The site on this cyclase from Maribellus mixes two kinds of chemistry. Nonpolar side chains from helices and strands lie beside acidic groups and exposed backbone, so a binder has to cover a greasy surface without stranding the polar atoms around it.

Target: MIASFVKHKVDNFEAWKKVYEEFSKVRKEKGVIGASVLQEISDPETVIVVHEFDNLDVASRFFESEELKNAMKNAGVQGQPEIWIGNVKERTPF

Starting nanobody: QVQLQESGGGLVQAGGSLRLSCAASGRTLSVLAYGWFRQAPGKEREFVAAILVFFGETYDADSVKGRFAISRDNAKNTVYLQMNSLKPEDTAVYYCAAALIARLLSGPEEYAYWGQGTQVTVSS

Structure prediction before any mutation:
């Protein structure tokens, strides 16, 4: 299982969040199997999105999709996002 | 492990055009960004352009904006640098690089893999 972490600045968090929620069905269709949205504690217009995927191939296709590109354009994302991706080695639901 | 091989360099007159290619092989699914850097004799390596695999978004250095364009052919795992309106100050060795994270794409330290370079010489 793969997790991606995408940090980006947005014009407005609530506007971004609305577009993100409208994209929910497409995320599921593109193979996102888990999601978390974080707002940076010190900057309300900085968002960290965590997505989980079955494997790296699914994650790569999601990142390259035209649907994602269009959603990000509509959501008011600014500048270059920061991106990390890794293997999920442990999850503890507690 | 990612391997990168540049091609397409050469000698060109000022005002001319060249297209550089960078063939990527190996574990390319882990790559999040590709970049082009250049190094002129006696100078530090300089950022030219980068492309994110995420969205296919591109970023250009101010010195080449409007003249150079980075692009990627996903099917061929090949990154290109189209260089137009070339100037003598564009003379350098051009390096392709690959990043496993996407943070500061203008910073060479962010790139884990590098090609051997291809020479571009622009004569006046």
């Amino acid at each position: 299982m793969i997790a991606s972490f995408v940090k980006h600045k947005v014009d407005n968090f609530e506007a971004w969040k609305k577009v993100y929620e409208e994209f929910s069905k497409v995320r599921k269709e593109k193979g996102v199997i888990g999601a978390s949205v974080l707002q940076e504690i010190s900057d309300p217009e900085t968002v960290i999105v965590v997505h989980e995927f079955d494997n790296l191939d699914v994650a790569s296709r999601f990142f390259e999709s035209e649907e994602l590109k269009n959603a990000m354009k509509n959501a008011g994302v600014q500048g270059q996002p920061e991106i990390w991706i890794g293997n999920v080695k442990e999850r503890t639901p507690f | 492990q990612v391997q990168l091989q540049e091609s397409g360099g050469g000698l060109v007159q000022a005002g001319g055009s060249l297209r550089l290619s960078c063939a990527a092989s190996g574990r390319t699914l882990s790559v999040l960004a590709y970049g082009w850097f250049r190094q002129a004799p006696g100078k530090e390596r300089e950022f030219v352009a980068a492309i994110l695999v995420f969205f296919g978004e591109t970023y250009d250095a101010d010195s080449v904006k409007g003249r150079f364009a980075i692009s990627r052919d996903n099917a061929k795992n090949t990154v290109y640098l189209q260089m137009n309106s070339l100037k003598p100050e564009d003379t350098a060795v051009y390096y392709c690089a690959a990043a496993l994270i996407a943070r500061l794409l203008s910073g060479p330290e962010e790139y884990a893999y590098w090609g051997q370079g291809t020479q571009v010489t622009v004569s006046s």

Numbering is sequential along each chain, not by an antibody scheme. Substitutions are always in the nanobody, and target residues are marked as such. Every structure here, and every gain, loss or lack of change, is a computational estimate rather than a measurement.

The starting design is the first lead. Its CDR1 touches a target helix and strand, CDR2 lays phenylalanines on the nonpolar patch, and CDR3 hydrogen-bonds along the strand. Framework R72 forms a salt bridge with target E64.

The first variant is L29Y+L105A. In CDR1, L29 rests on target L56 and D57, while L105 in CDR3 lies against target Q80. The variant ranks lower. No reliable pose emerges, so crowding by tyrosine and lost packing at alanine are only possibilities.

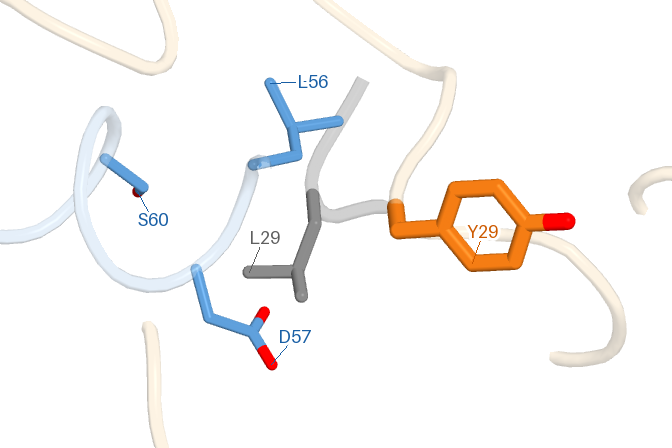
L29Y near target L56, D57 and S60, with the old side chain gray, the new one orange and target residues blue. Dashes in these pictures mark polar contacts in a single prediction; a bond that most other predictions lack is treated as absent in the text.

L32K+V53I changes a CDR1 leucine on target I83 and I85 and a CDR2 valine against target E64. The predicted effect is negative. The binding mode is uncertain, though a charge beside isoleucines could be costly.

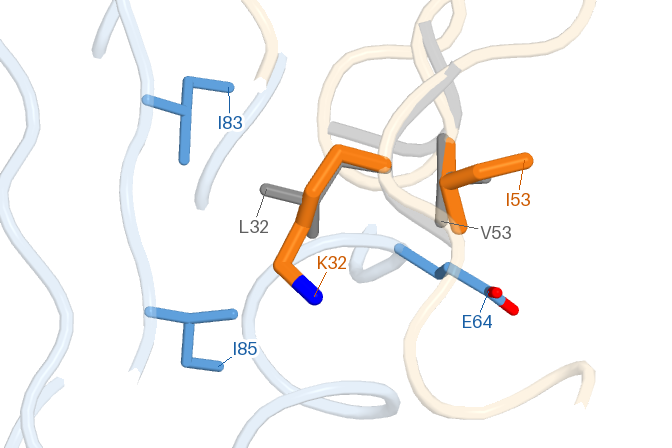
L32K+V53I laid onto the earlier design's pose, with target E64, I83 and I85.

F54Y+F55Y adds a hydroxyl to each CDR2 ring. F54 contacts target V6, F63, L68 and I83. F55 contacts target L68, K69 and M72 and makes a backbone-to-backbone hydrogen bond with target F63. The pair is expected to enhance affinity and becomes the current lead. Those contacts all survive, Y54 reaches target H8, and elsewhere L32 gains target W84 and N74 packs against target E64. Tyrosine plausibly preserves the ring packing while offering a polar tip to the patch's rim.

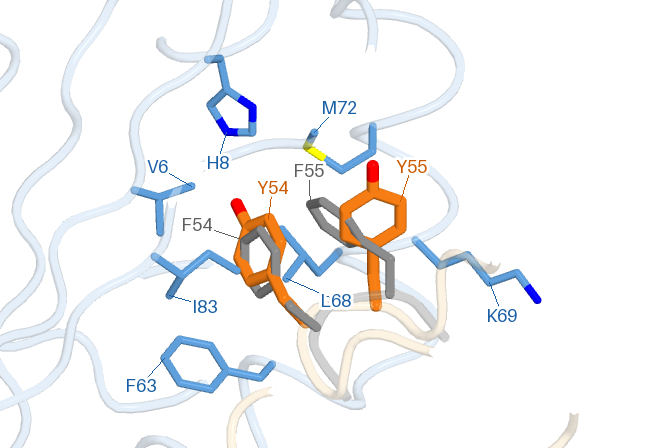
F54Y+F55Y among target V6, H8, F63, L68, K69, M72 and I83.

L52M+Y59W alters CDR2 residues that touch target P81 and Q80, respectively. Computed binding goes down sharply. M52 spreads over target Q80, P81 and I83, and W59 covers target Q80 and P81, while L32 loses target W84. Broader local contact does not explain the drop, although the larger residues may nudge the neighboring loops.

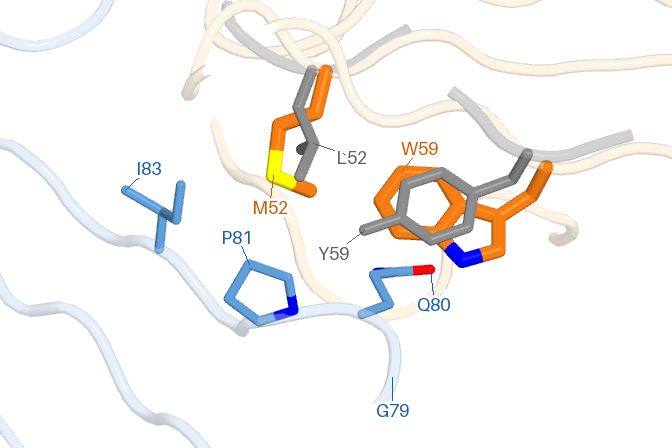
L52M+Y59W beside target G79, Q80, P81 and I83.

V53H+L105Q replaces the valine against target E64 and the leucine that packs on target Q80 and now also shows a backbone hydrogen bond to it. This ranks far lower. The complex cannot be placed with confidence, but both positions may prefer nonpolar groups despite their polar neighbors.

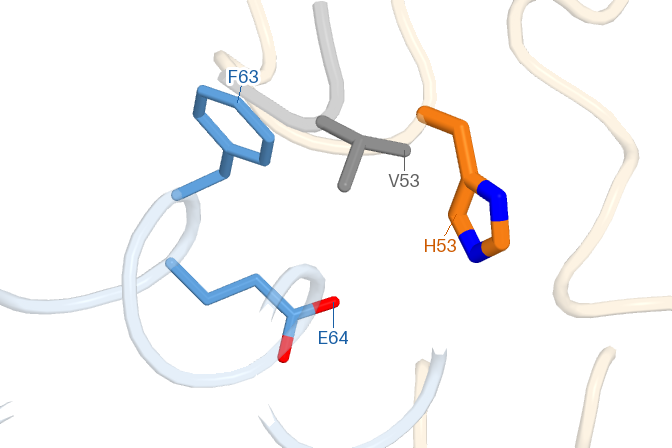
V53H with target F63 and E64.

Y54F+L105A removes the hydroxyl from the ring on the nonpolar patch and trims the leucine on target Q80. It is predicted to be severely damaging, and no dependable pose results. Since the starting design accommodates F54, suspicion falls on A105, though neither change is isolated.

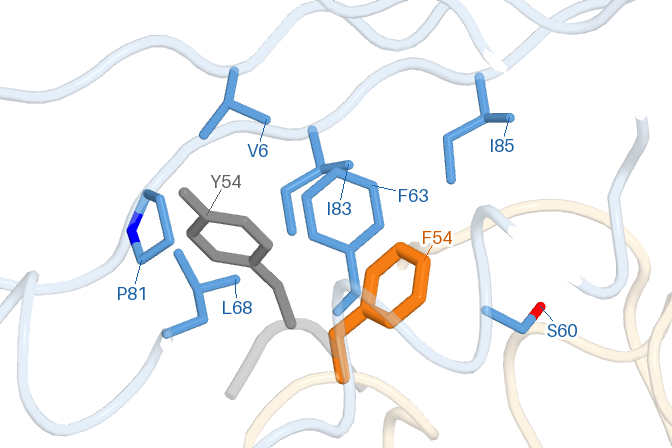
Y54F amid target V6, S60, F63, L68, P81, I83 and I85.

L52V+E57Y shortens the leucine on target P81 and replaces a CDR2 glutamate that has no steady contact. Computed binding goes up, and this becomes the current lead. Y57 lies along target G79, Q80 and P81 and hydrogen-bonds to the backbone of that glutamine, while V52 touches target I83. Both Y54 and Y55 reach target P81 and Y54 adds target M72, although V53 leaves target E64 and Y59 leaves target Q80. A ring suits a flat glycine- and proline-containing loop, and the smaller valine may give it room.

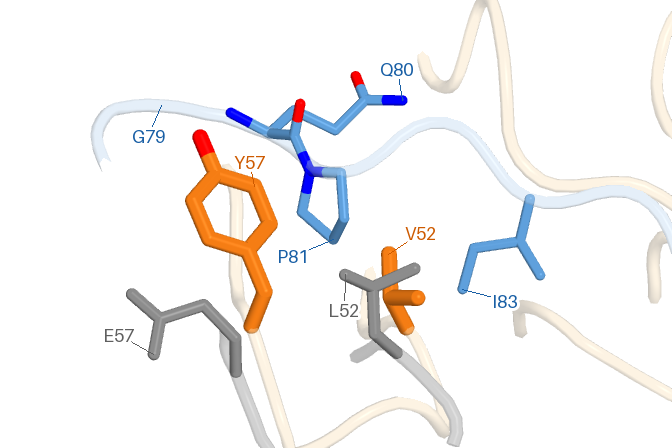
L52V+E57Y against target G79, Q80, P81 and I83.

L29F+L32F puts rings in place of the CDR1 leucines, one on target L56 and D57, the other on target I83, W84 and I85. The predicted effect is strongly negative. Without a trustworthy pose, a poor fit for rigid rings is just an inference.

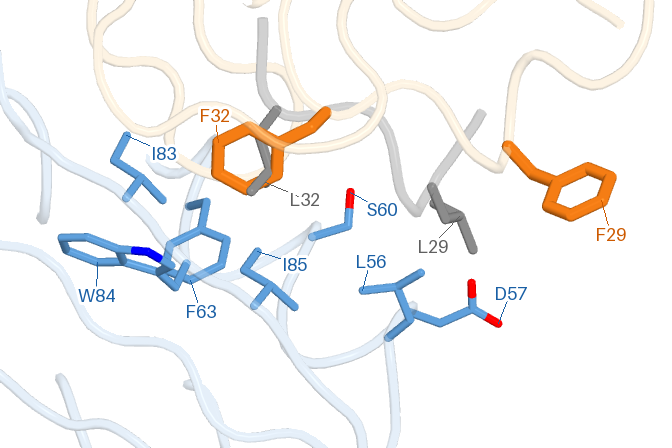
L29F+L32F with target L56, D57, S60, F63, I83, W84 and I85.

I101M+R103K edits CDR3. I101 sits on target W84, while R103 packs on target E82 and W84, forms a salt bridge with that glutamate and has a backbone hydrogen bond to target Q80. The pair is predicted to be advantageous and is carried forward as the current lead. M101 stays on target W84, but K103 keeps only the backbone bond. V53 gains target F63, and A102 stops packing on target I83. These contacts do not account for the gain, though flexible methionine may fit the indole better.

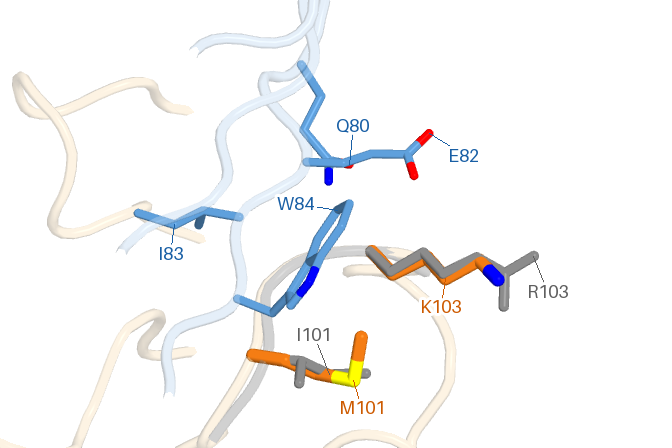
I101M+R103K near target Q80, E82, I83 and W84.

L29F+Y54H changes the leucine on target L56 and D57 and the tyrosine now set among target V6, F63, L68, M72, P81 and I83. It is expected to reduce affinity greatly. The pose is unresolved, but a smaller, more polar imidazole seems ill suited to that patch.

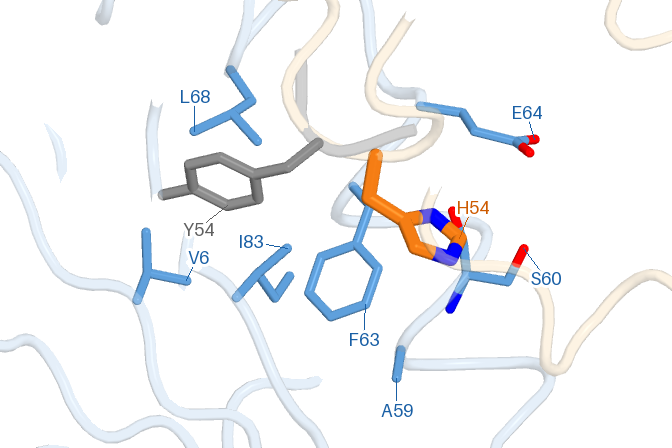
Y54H laid onto the earlier design's pose, with target V6, A59, S60, F63, E64, L68 and I83.

V52N+M101I replaces a valine that now only grazes target P81 and I83, and reverts the methionine on target W84. The variant ranks much lower. N52 hydrogen-bonds to the backbone of target P81, I101 merely brushes target I83 and W84, and V53 loses target F63. The new bond apparently cannot offset looser packing or the cost of stripping water from an amide.

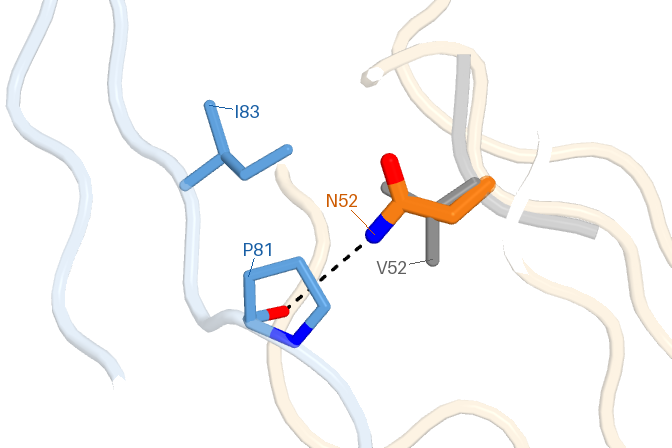
V52N beside target P81 and I83.

In Y55F+Y57K, the outgoing Y55 contacts target L68, M72 and P81 and bonds to the backbone of target F63, while Y57 covers the target's G79 to P81 loop. Computed binding falls steeply, leaving no credible pose. F55 is accommodated in the starting design, so losing the ring at 57 is the likelier cause.

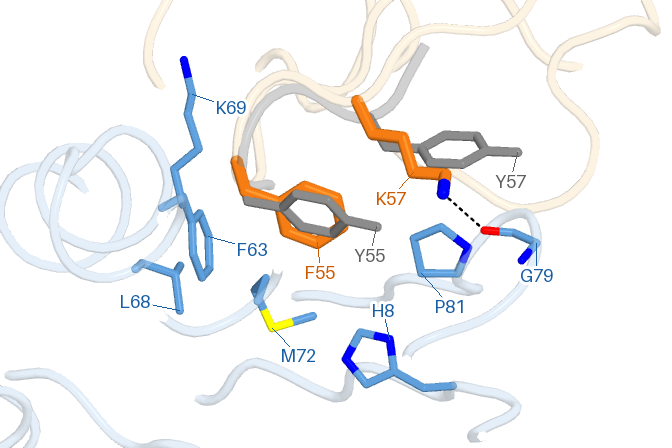
Y55F+Y57K with target H8, F63, L68, K69, M72, G79 and P81.

V52N+L104G pairs the lightly engaged valine near target P81 and I83 with a CDR3 leucine that has no stable contact. The prediction is strongly negative. N52 again bonds to the backbone of target P81, G104 skims target Q80, and K103 loses its backbone bond to that glutamine. Glycine may loosen CDR3.

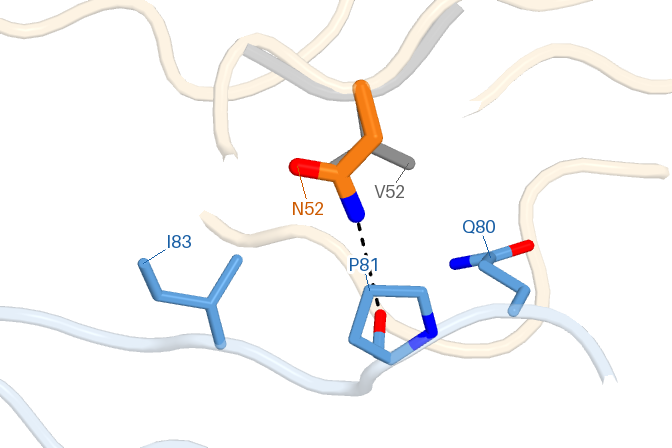
V52N next to target Q80, P81 and I83.

V52N+Y59T changes the same valine and a tyrosine that no longer holds a steady contact. It ranks far lower. T59 hydrogen-bonds to target Q80, and N52 only grazes target Q80, P81 and I83. A102 regains target I83, but V53 loses target F63 and Y55 loses target L68. Asparagine at 52 has now fared poorly with different partners, suggesting that this spot prefers a small nonpolar group.

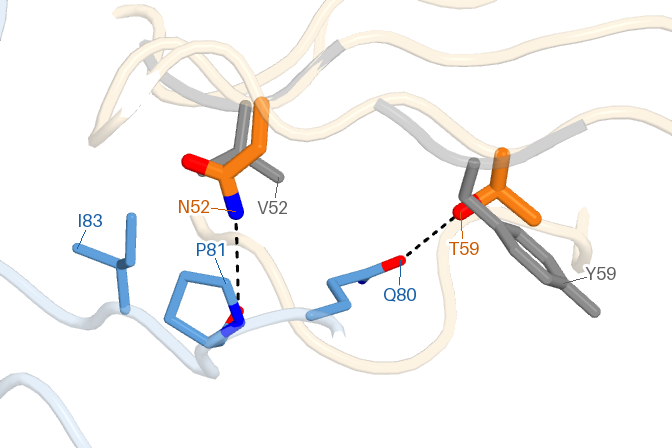
V52N+Y59T near target Q80, P81 and I83.

Y54F+Y57D alters the tyrosine in the nonpolar patch and the one on the target's G79 to P81 loop. It is predicted to be highly damaging. No pose is convincing, but aspartate would supply little packing surface and could repel backbone carbonyls.

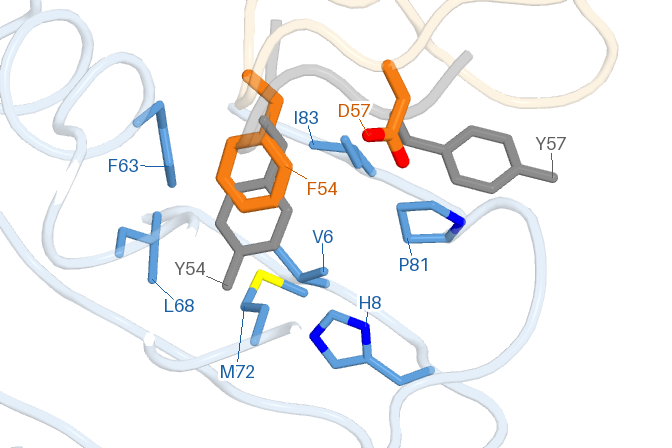
Y54F+Y57D with target V6, H8, F63, L68, M72, P81 and I83.

L32W+Y55M enlarges the leucine on target I83, W84 and I85 and removes the ring on target L68, M72 and P81. A large reduction in affinity is expected. The geometry is uncertain, so either the indole's bulk or the missing ring could be responsible.

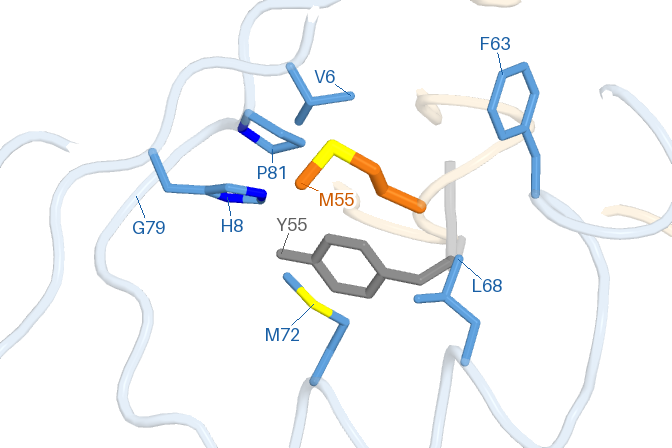
Y55M laid onto the earlier design's pose, with target V6, H8, F63, L68, M72, G79 and P81.

Y57N+L105V shrinks the tyrosine along target G79, Q80 and P81 and the leucine on target Q80. Computed binding goes down markedly. V105 still packs on target Q80 and makes a backbone bond to it, but N57 only brushes target G79. Y59 returns to target Q80 and A102 to target I83, while V53 loses target F63 and Y54 loses target P81. Uncovering the loop is the probable cost.

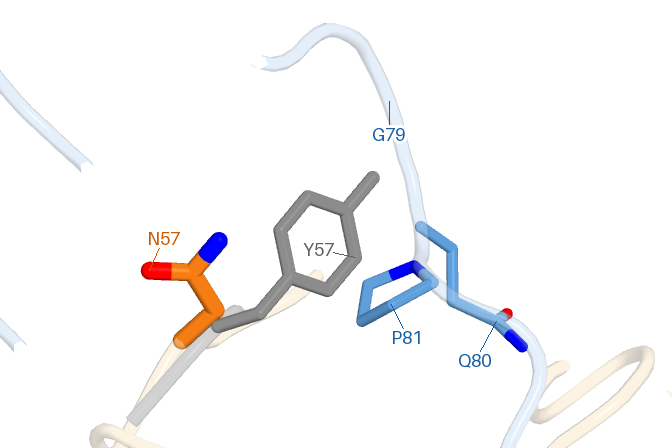
Y57N beside target G79, Q80 and P81.

L29M+Y55P replaces the leucine on target L56 and D57 and the tyrosine whose backbone bonds to target F63. It ranks much lower, with no well-defined pose. Proline lacks both an aromatic ring and a backbone NH, and may distort CDR2.

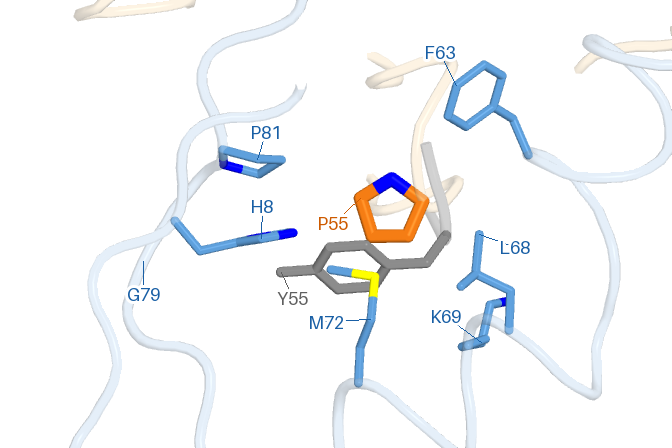
Y55P with target H8, F63, L68, K69, M72, G79 and P81.

L29Y+Y55M revisits that leucine on target L56 and D57 and the ring on target L68, M72 and P81. The predicted effect is heavily negative, and the binding mode is again unclear. Each substitution has already appeared in a lower-ranking pair, so either or both may contribute.

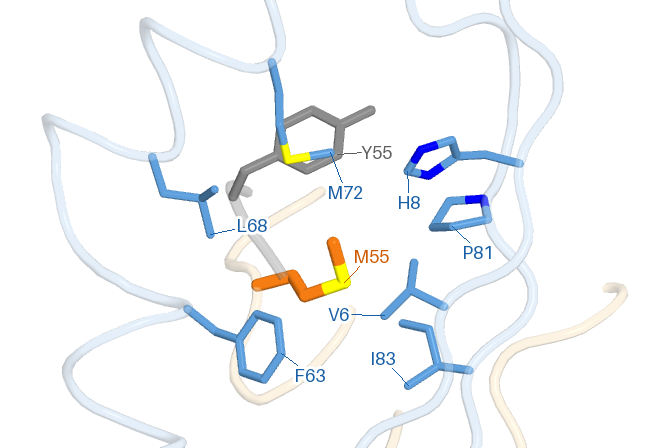
Y55M amid target V6, H8, F63, L68, M72, P81 and I83.

The best design overall carries L52V+F54Y+F55Y+E57Y+I101M+R103K. It ranks far higher than the start, and its interface is predicted with confidence.

Final nanobody: QVQLQESGGGLVQAGGSLRLSCAASGRTLSVLAYGWFRQAPGKEREFVAAIVVYYGYTYDADSVKGRFAISRDNAKNTVYLQMNSLKPEDTAVYYCAAALMAKLLSGPEEYAYWGQGTQVTVSS

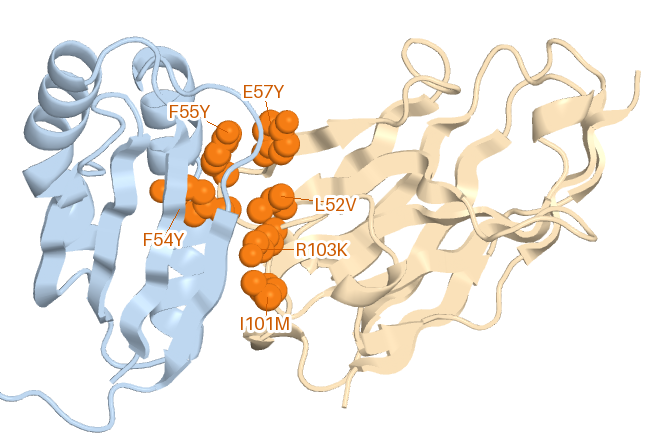
The whole final complex, with the target pale blue, the binder pale orange and side chains that differ from the start as orange spheres.

The predictions favor a binder built around CDR2 tyrosines: Y54 and Y55 on the patch formed by target V6, F63, L68, M72, P81 and I83, and Y57 covering the target's G79 to P81 loop and bonding to its backbone. Beside them, small nonpolar valines suit positions 52 and 53. Leucines are favored at 29, 32 and 105, against the target's L56 helix, I83 strand and Q80 respectively, with methionine at 101 on target W84. Backbone hydrogen bonds from Y55, A102 and K103 to target F63, I83 and Q80 persist, as does the R72 salt bridge to target E64, whereas the one to target E82 appears dispensable.

Because substitutions come in pairs, individual preferences remain inferences. The predictions argue against rings at 29 or 32, charge at 32, asparagine at 52, histidine at 53 or 54, non-aromatic residues at 55 or 57, and a smaller or polar residue at 105. On this surface, they do not reward a new hydrogen bond that comes at the expense of nonpolar packing.